Side-chain changes in a minibinder against avian bis(5'-adenosyl)-triphosphatase

The starting design is a 66-residue minibinder set against bis(5'-adenosyl)-triphosphatase from Neognathae. All structures and binding effects here are computed predictions, not experimental findings.

Target sequence: MRARRRSALQLQLSDWFKHISHIPTQRTTSIMLRFGQNLIKPSVVFLKTELSFALVNRKPVVPGHVLVCPVRPVERFRDLCPEEVADLFRTAQRVGNAVEKHFCATSLTIAIQDGPEAGQTVKHVHVHVLPRRSGDFSRNDDVYKELQDHDKEDSPDKWRTEEEMAAEAAVLKKYFQEN

Starting design: MEFEFFYESIKDGYRRKALLVKFKDEDELLKILQKIVNKYPEEVAYIEVEPLDDGYALIYVYFSIR

The predicted pose of the binder on its target:
């Protein structure tokens, strides 16, 4: 019959929180979003709406291959609500316009691998947005072979560094600040 | 690891719980946050972090309503 002991700091924080709850604050917070089971550093996210976000890839299939995801870590496309579906694809369109322009592309491949038979291995809906250029694959359908392996774990030495990812995200953010 | 939440509310359709953590650097903070997600893998939607002075951070964990 022992009550769990709180630290003195936790007790002070509880009292402090009660006293300041009526005072406007200018605290700075960071949102740590999930992709599958992993938290994502804010530095790799380049666009966020109320219901969706876009991030750069650790292992892009082509230059500018990015992901657009719902904030809620929903596994299957069918489990999104109508508002989430609408926001997800509106966001994917905005992202597609930006990466097509930035990466000097002429077309886009936009795809979801929904479910294990379609090649989904990360249990979180994600829309692949790939800027496409003439000659990027010898056969056009080879892009889908490369996407098949995108979610799979492989050697980390093949991945882009966090600094490279953050730099790309910083550049892409600019496309959404000057509308 | 046990997480001691000192505050709970409903915000934006989520249960929001708050805790205080001490950390040495950003890498340790990220590991602590990842442990929260790993402890509640079906429940956590996202986390808000407010760094404080002296190596503390105020963590808001947003749980999907079950």

Binder strand 3 pairs with a target strand through backbone hydrogen bonds from I47 to target M32 and from V49 to target S30, flanked by side-chain contacts from Y46 and E50. Binder helix 1 lays L30, L33 and V37 across target M32, R34, L39 and K41, while its Q34 hydrogen-bonds to the backbone of target Q37 and L39. The backbones of binder P41 and V44 hydrogen-bond to target R34, and binder Y7 meets F17 on a target helix.

1. The change is E to W at position 50, in binder strand 3, where the glutamate rests against target T29. The model estimates that binding stays about the same. Tryptophan also meets T29, and its large ring finds no further partner. The starting design remains the working design.

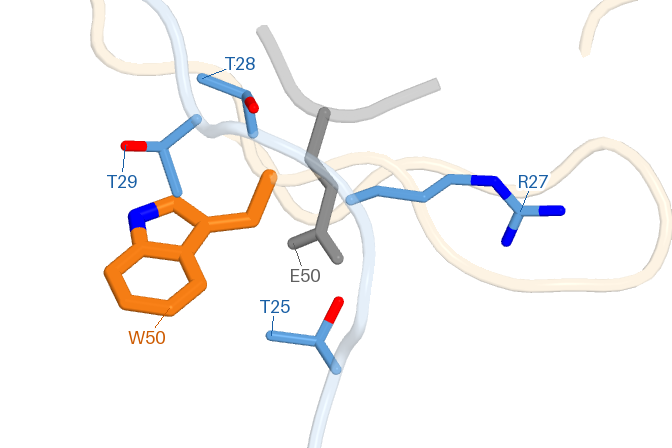
E to W at position 50, with the old side chain gray, the new one orange, and target T25, R27, T28 and T29 blue. Here and below, any dashes link polar atoms that lie close in one sampled model; the text counts only contacts that most of the models share.

2. This variant has L to F at position 30, where the helix 1 leucine touches target M32 and K41. Its predicted binding is stronger than the working design's. Phenylalanine keeps both partners and reaches target L39, probably covering this hydrophobic patch more fully. Elsewhere, binder F5 and F6 pick up target Q10, and binder Y60 picks up target F17. This becomes the working design.

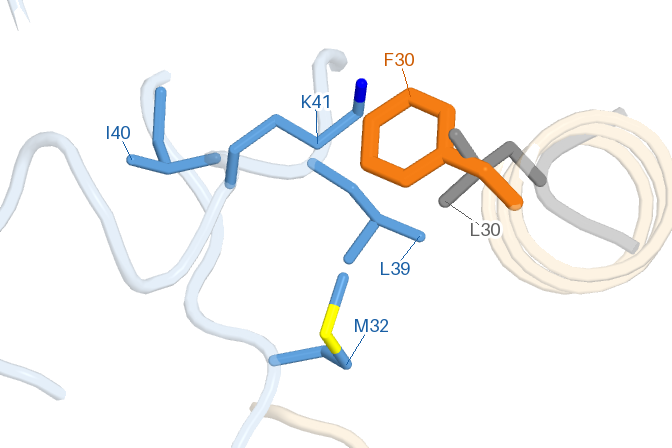
L to F at position 30, with target M32, L39, I40 and K41.

3. Next is L to I at position 33, a helix 1 site lying against target M32. Compared with the working design, the variant shows a large loss of predicted affinity. The model cannot place it reliably, so there are no new contacts to read. Isoleucine branches close to the backbone, which may crowd a tight spot between helix and target. Leucine stays.

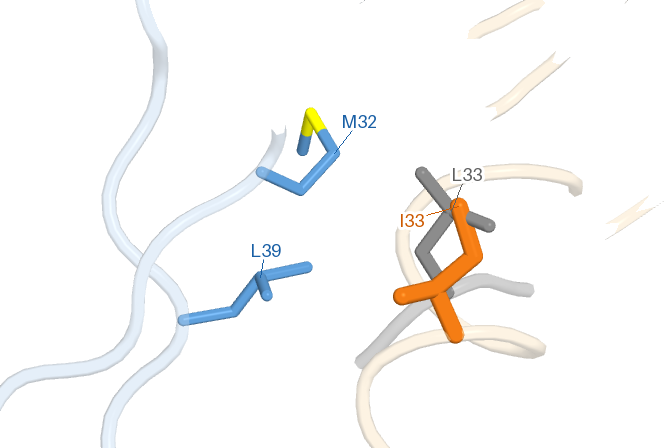
L to I at position 33, with target M32 and L39.

4. The change is I to V at position 47, whose backbone pairs with target M32. The model estimates that this diminishes binding. Valine keeps the pairing and touches target M32 and L39, so the contacts do not explain the loss. Isoleucine is retained.

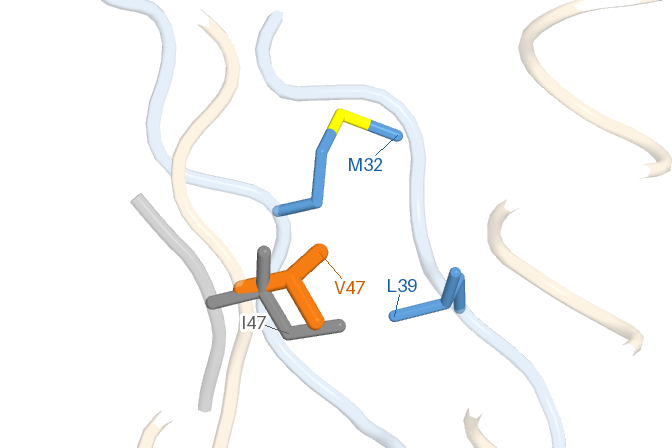
I to V at position 47, with target M32 and L39.

5. This variant carries Y to L at position 46, where the strand 3 tyrosine lies on target I31, L33 and V71. Its computed binding is on par with the working design's. Leucine only grazes those residues and target M32, suggesting that close ring contact adds little here. The change is not kept.

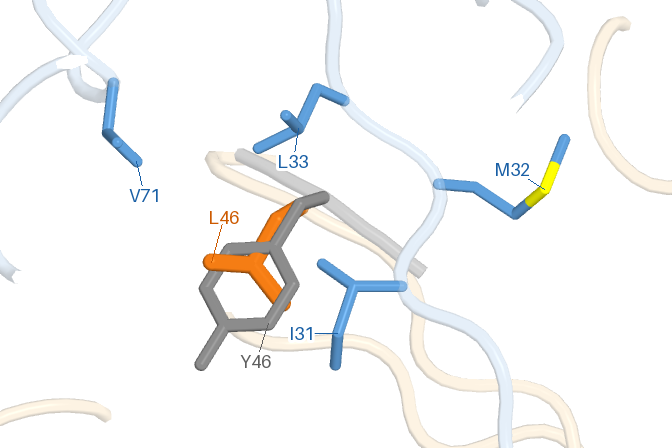
Y to L at position 46, with target I31, M32, L33 and V71.

6. Next is F to H at position 5, a loop residue whose backbone hydrogen-bonds to target Q10. Relative to the working design, predicted affinity falls sharply. No dependable bound arrangement emerges. Histidine could make the same backbone bond, so the hydrophobic phenyl ring may matter for shaping this end of the binder. Phenylalanine stays.

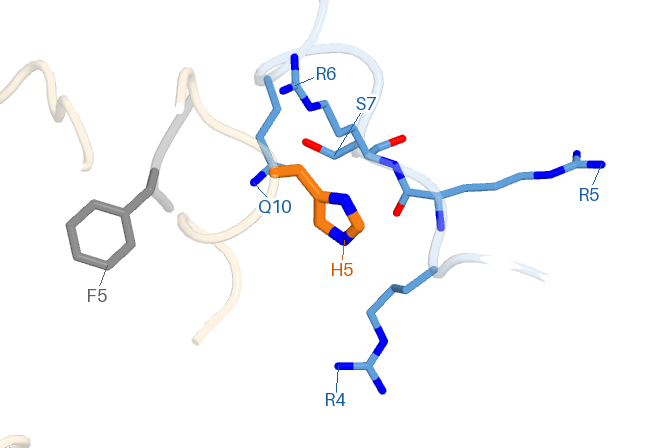
F to H at position 5, with the variant overlaid on the earlier design's pose beside target R4, R5, R6, S7 and Q10.

7. The change is E to L at position 50. In the working design, this glutamate touches target R27 and T29 and forms a salt bridge with R27. The model estimates essentially unchanged binding. Leucine keeps both neighbours without the charge pairing. Binder E48 and P51 gain hydrogen bonds to target T29 and R27 respectively, while binder F5 and F6 lose contacts with the target helix, so the shifts may cancel. Glutamate stays.

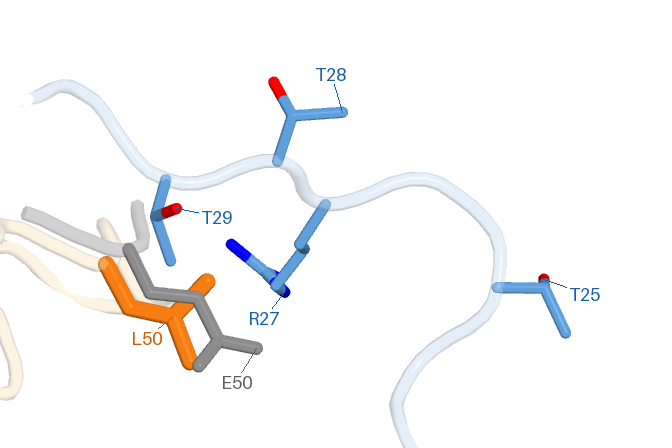
E to L at position 50, with target T25, R27, T28 and T29.

8. This variant has Y to H at position 7, in strand 1, where tyrosine leans on target F17. Its modelled binding roughly matches the working design's. Histidine also meets F17, so a smaller, more polar ring appears sufficient. The working design is unchanged.

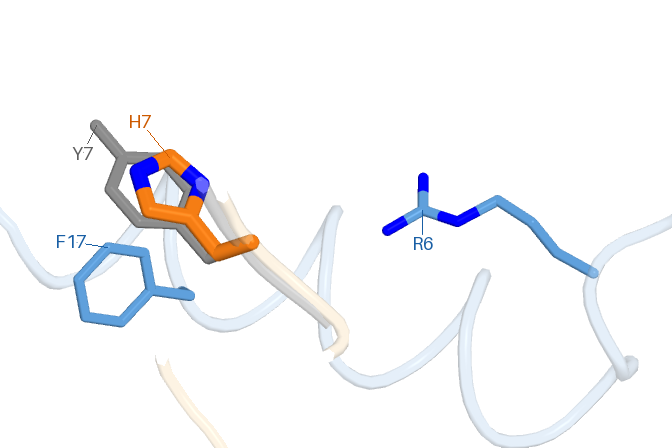
Y to H at position 7, with target R6 and F17.

9. Next is V to I at position 37, where the helix 1 valine sits against target R34 and L39. Compared with the working design, the variant loses predicted affinity. Isoleucine adds target Q37, and binder L33 reaches target L39, but binder F5 and F6 lose their contacts with target Q10. The extra bulk may nudge the binder enough to loosen that distant patch. Valine stays.

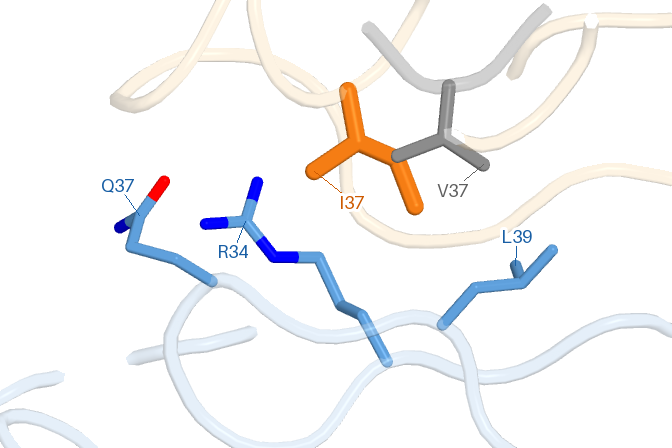
V to I at position 37, with target R34, Q37 and L39.

10. The change is L to A at position 33, where leucine touches target M32. The model estimates that this greatly boosts binding. Alanine only brushes target M32 and L39, yet new contacts form around it: binder F30 with target I40, binder Q34 with target N38, and binder V49 with target M32. Binder F6 loses a backbone hydrogen bond to target S14. A small, helix-friendly side chain probably lets its neighbours settle closer. This becomes the working design, with F30 retained.

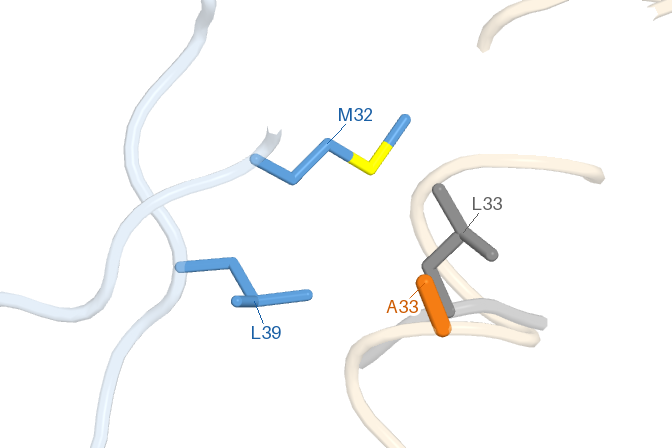
L to A at position 33, with target M32 and L39.

11. This variant carries A to D at position 33, replacing the alanine that skims target M32 and L39. Its predicted binding is far weaker than the working design's, and its placement on the target is uncertain. Aspartate would probably bury a charge against nonpolar side chains, and it also suits a helix poorly. Alanine stays.

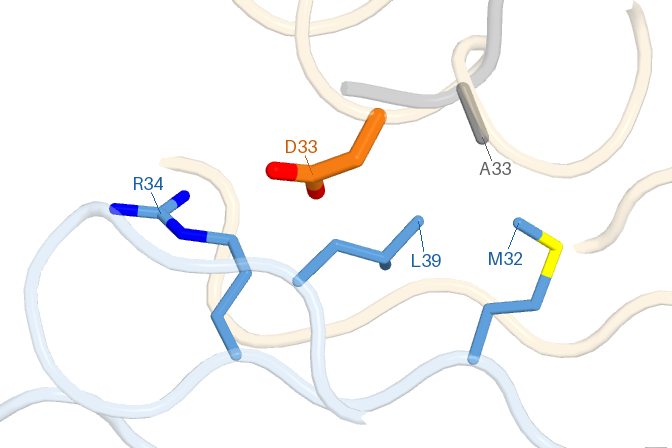
A to D at position 33, with target M32, R34 and L39.

12. Next is V to A at position 49, where valine pairs with the backbone of target S30 and touches target M32. Against the working design, computed affinity is about level. Alanine keeps the backbone bond and gives up M32, while a few other contacts shift. The strand pairing seems to matter more here than the side chain. Valine is retained.

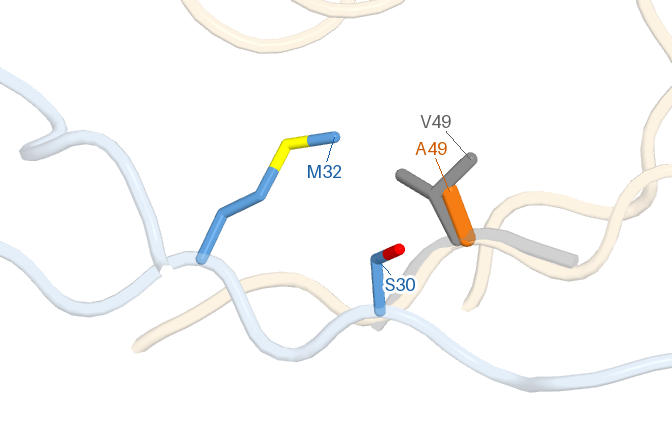
V to A at position 49, with target S30 and M32.

13. The change is S to I at position 64, a loop serine that scarcely reaches target R72. The model estimates that this strengthens binding. Isoleucine rests against R72, plausibly using the nonpolar stretch of the arginine side chain. I64 joins F30 and A33 in the working design.

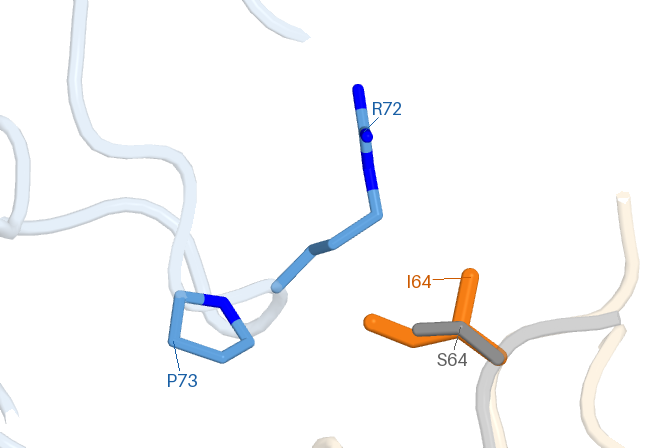
S to I at position 64, with target R72 and P73.

14. This variant has D to P at position 53, a strand 3 site with no lasting target contact. Its expected binding is on par with the working design's. Proline also stays clear of the target, which may be why losing the charge and restricting the backbone matter little. Aspartate stays.

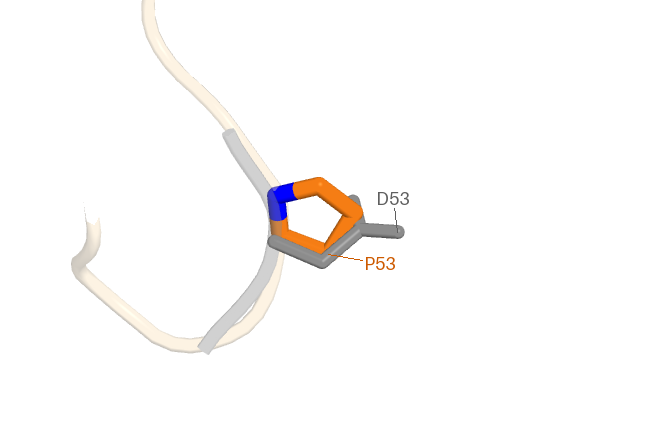
D to P at position 53, with no target residue near enough to draw.

15. Next is Y to F at position 46, removing the hydroxyl from the tyrosine that lies on target I31, L33 and V71. Compared with the working design, predicted affinity is much the same. Phenylalanine keeps target L33 and V71 but loses I31. Together with the leucine variant, this suggests a site tolerant of different hydrophobic shapes. Tyrosine stays.

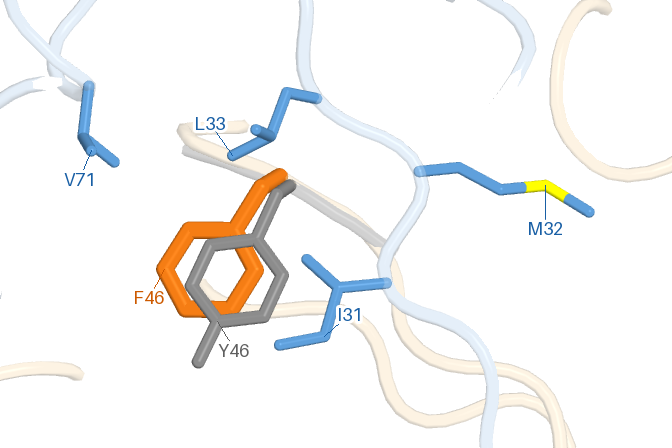
Y to F at position 46, with target I31, M32, L33 and V71.

16. The change is F to S at position 5, where phenylalanine now only grazes target Q10. The model estimates that this weakens binding. Serine makes no persistent target contact. Binder E4 and F6 let go of target Q10, and F6 also loses target L13, while new contacts include binder E4 with target F17 and binder L20 with target W16. As the histidine variant also suggests, the phenyl ring may hold its neighbours in place. Phenylalanine stays.

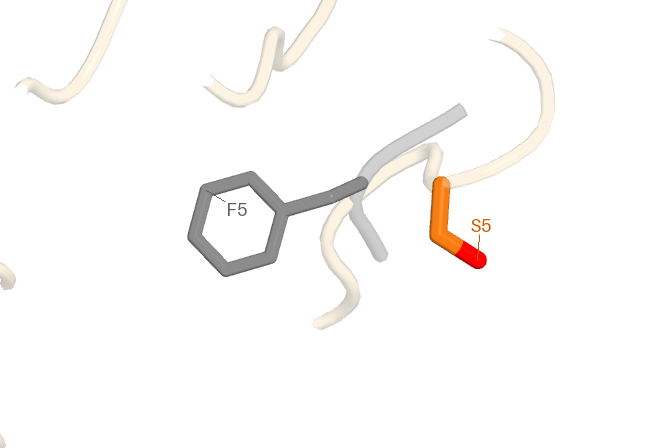
F to S at position 5, with the old binder overlaid on the new pose and no target residue near enough to draw.

The best design overall is variant 13, combining L to F at position 30, L to A at position 33 and S to I at position 64. Its predicted binding is far stronger than the starting design's, and its interface is modelled with confidence.

Final design: MEFEFFYESIKDGYRRKALLVKFKDEDELFKIAQKIVNKYPEEVAYIEVEPLDDGYALIYVYFIIR

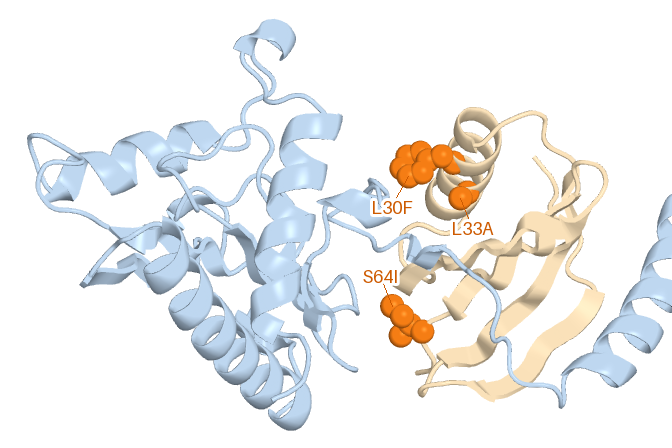
The whole final complex, with the target pale blue, the binder pale orange, and side chains that differ from the start as orange spheres.

The predictions favor a binder that pairs strand 3 with target S30 and M32 and fits helix 1 closely over target M32 and L39. On that helix they favor an aromatic ring at 30, a small nonpolar residue at 33, and valine over isoleucine at 37. Hydrogen bonds from binder Q34, P41 and V44 are present in both the starting and final designs, though those positions are untested. Toward the edges, the predictions favor a hydrophobic side chain at binder position 64, against target R72, and phenylalanine at 5, beside the E4, F6 and Y7 that engage the target helix.

Binder positions 7, 46, 49, 50 and 53 tolerate the replacements tried, without predicted gain. The changes to avoid are isoleucine or aspartate at 33, added bulk at 37, shortening I47 to valine, and polar replacements for F5.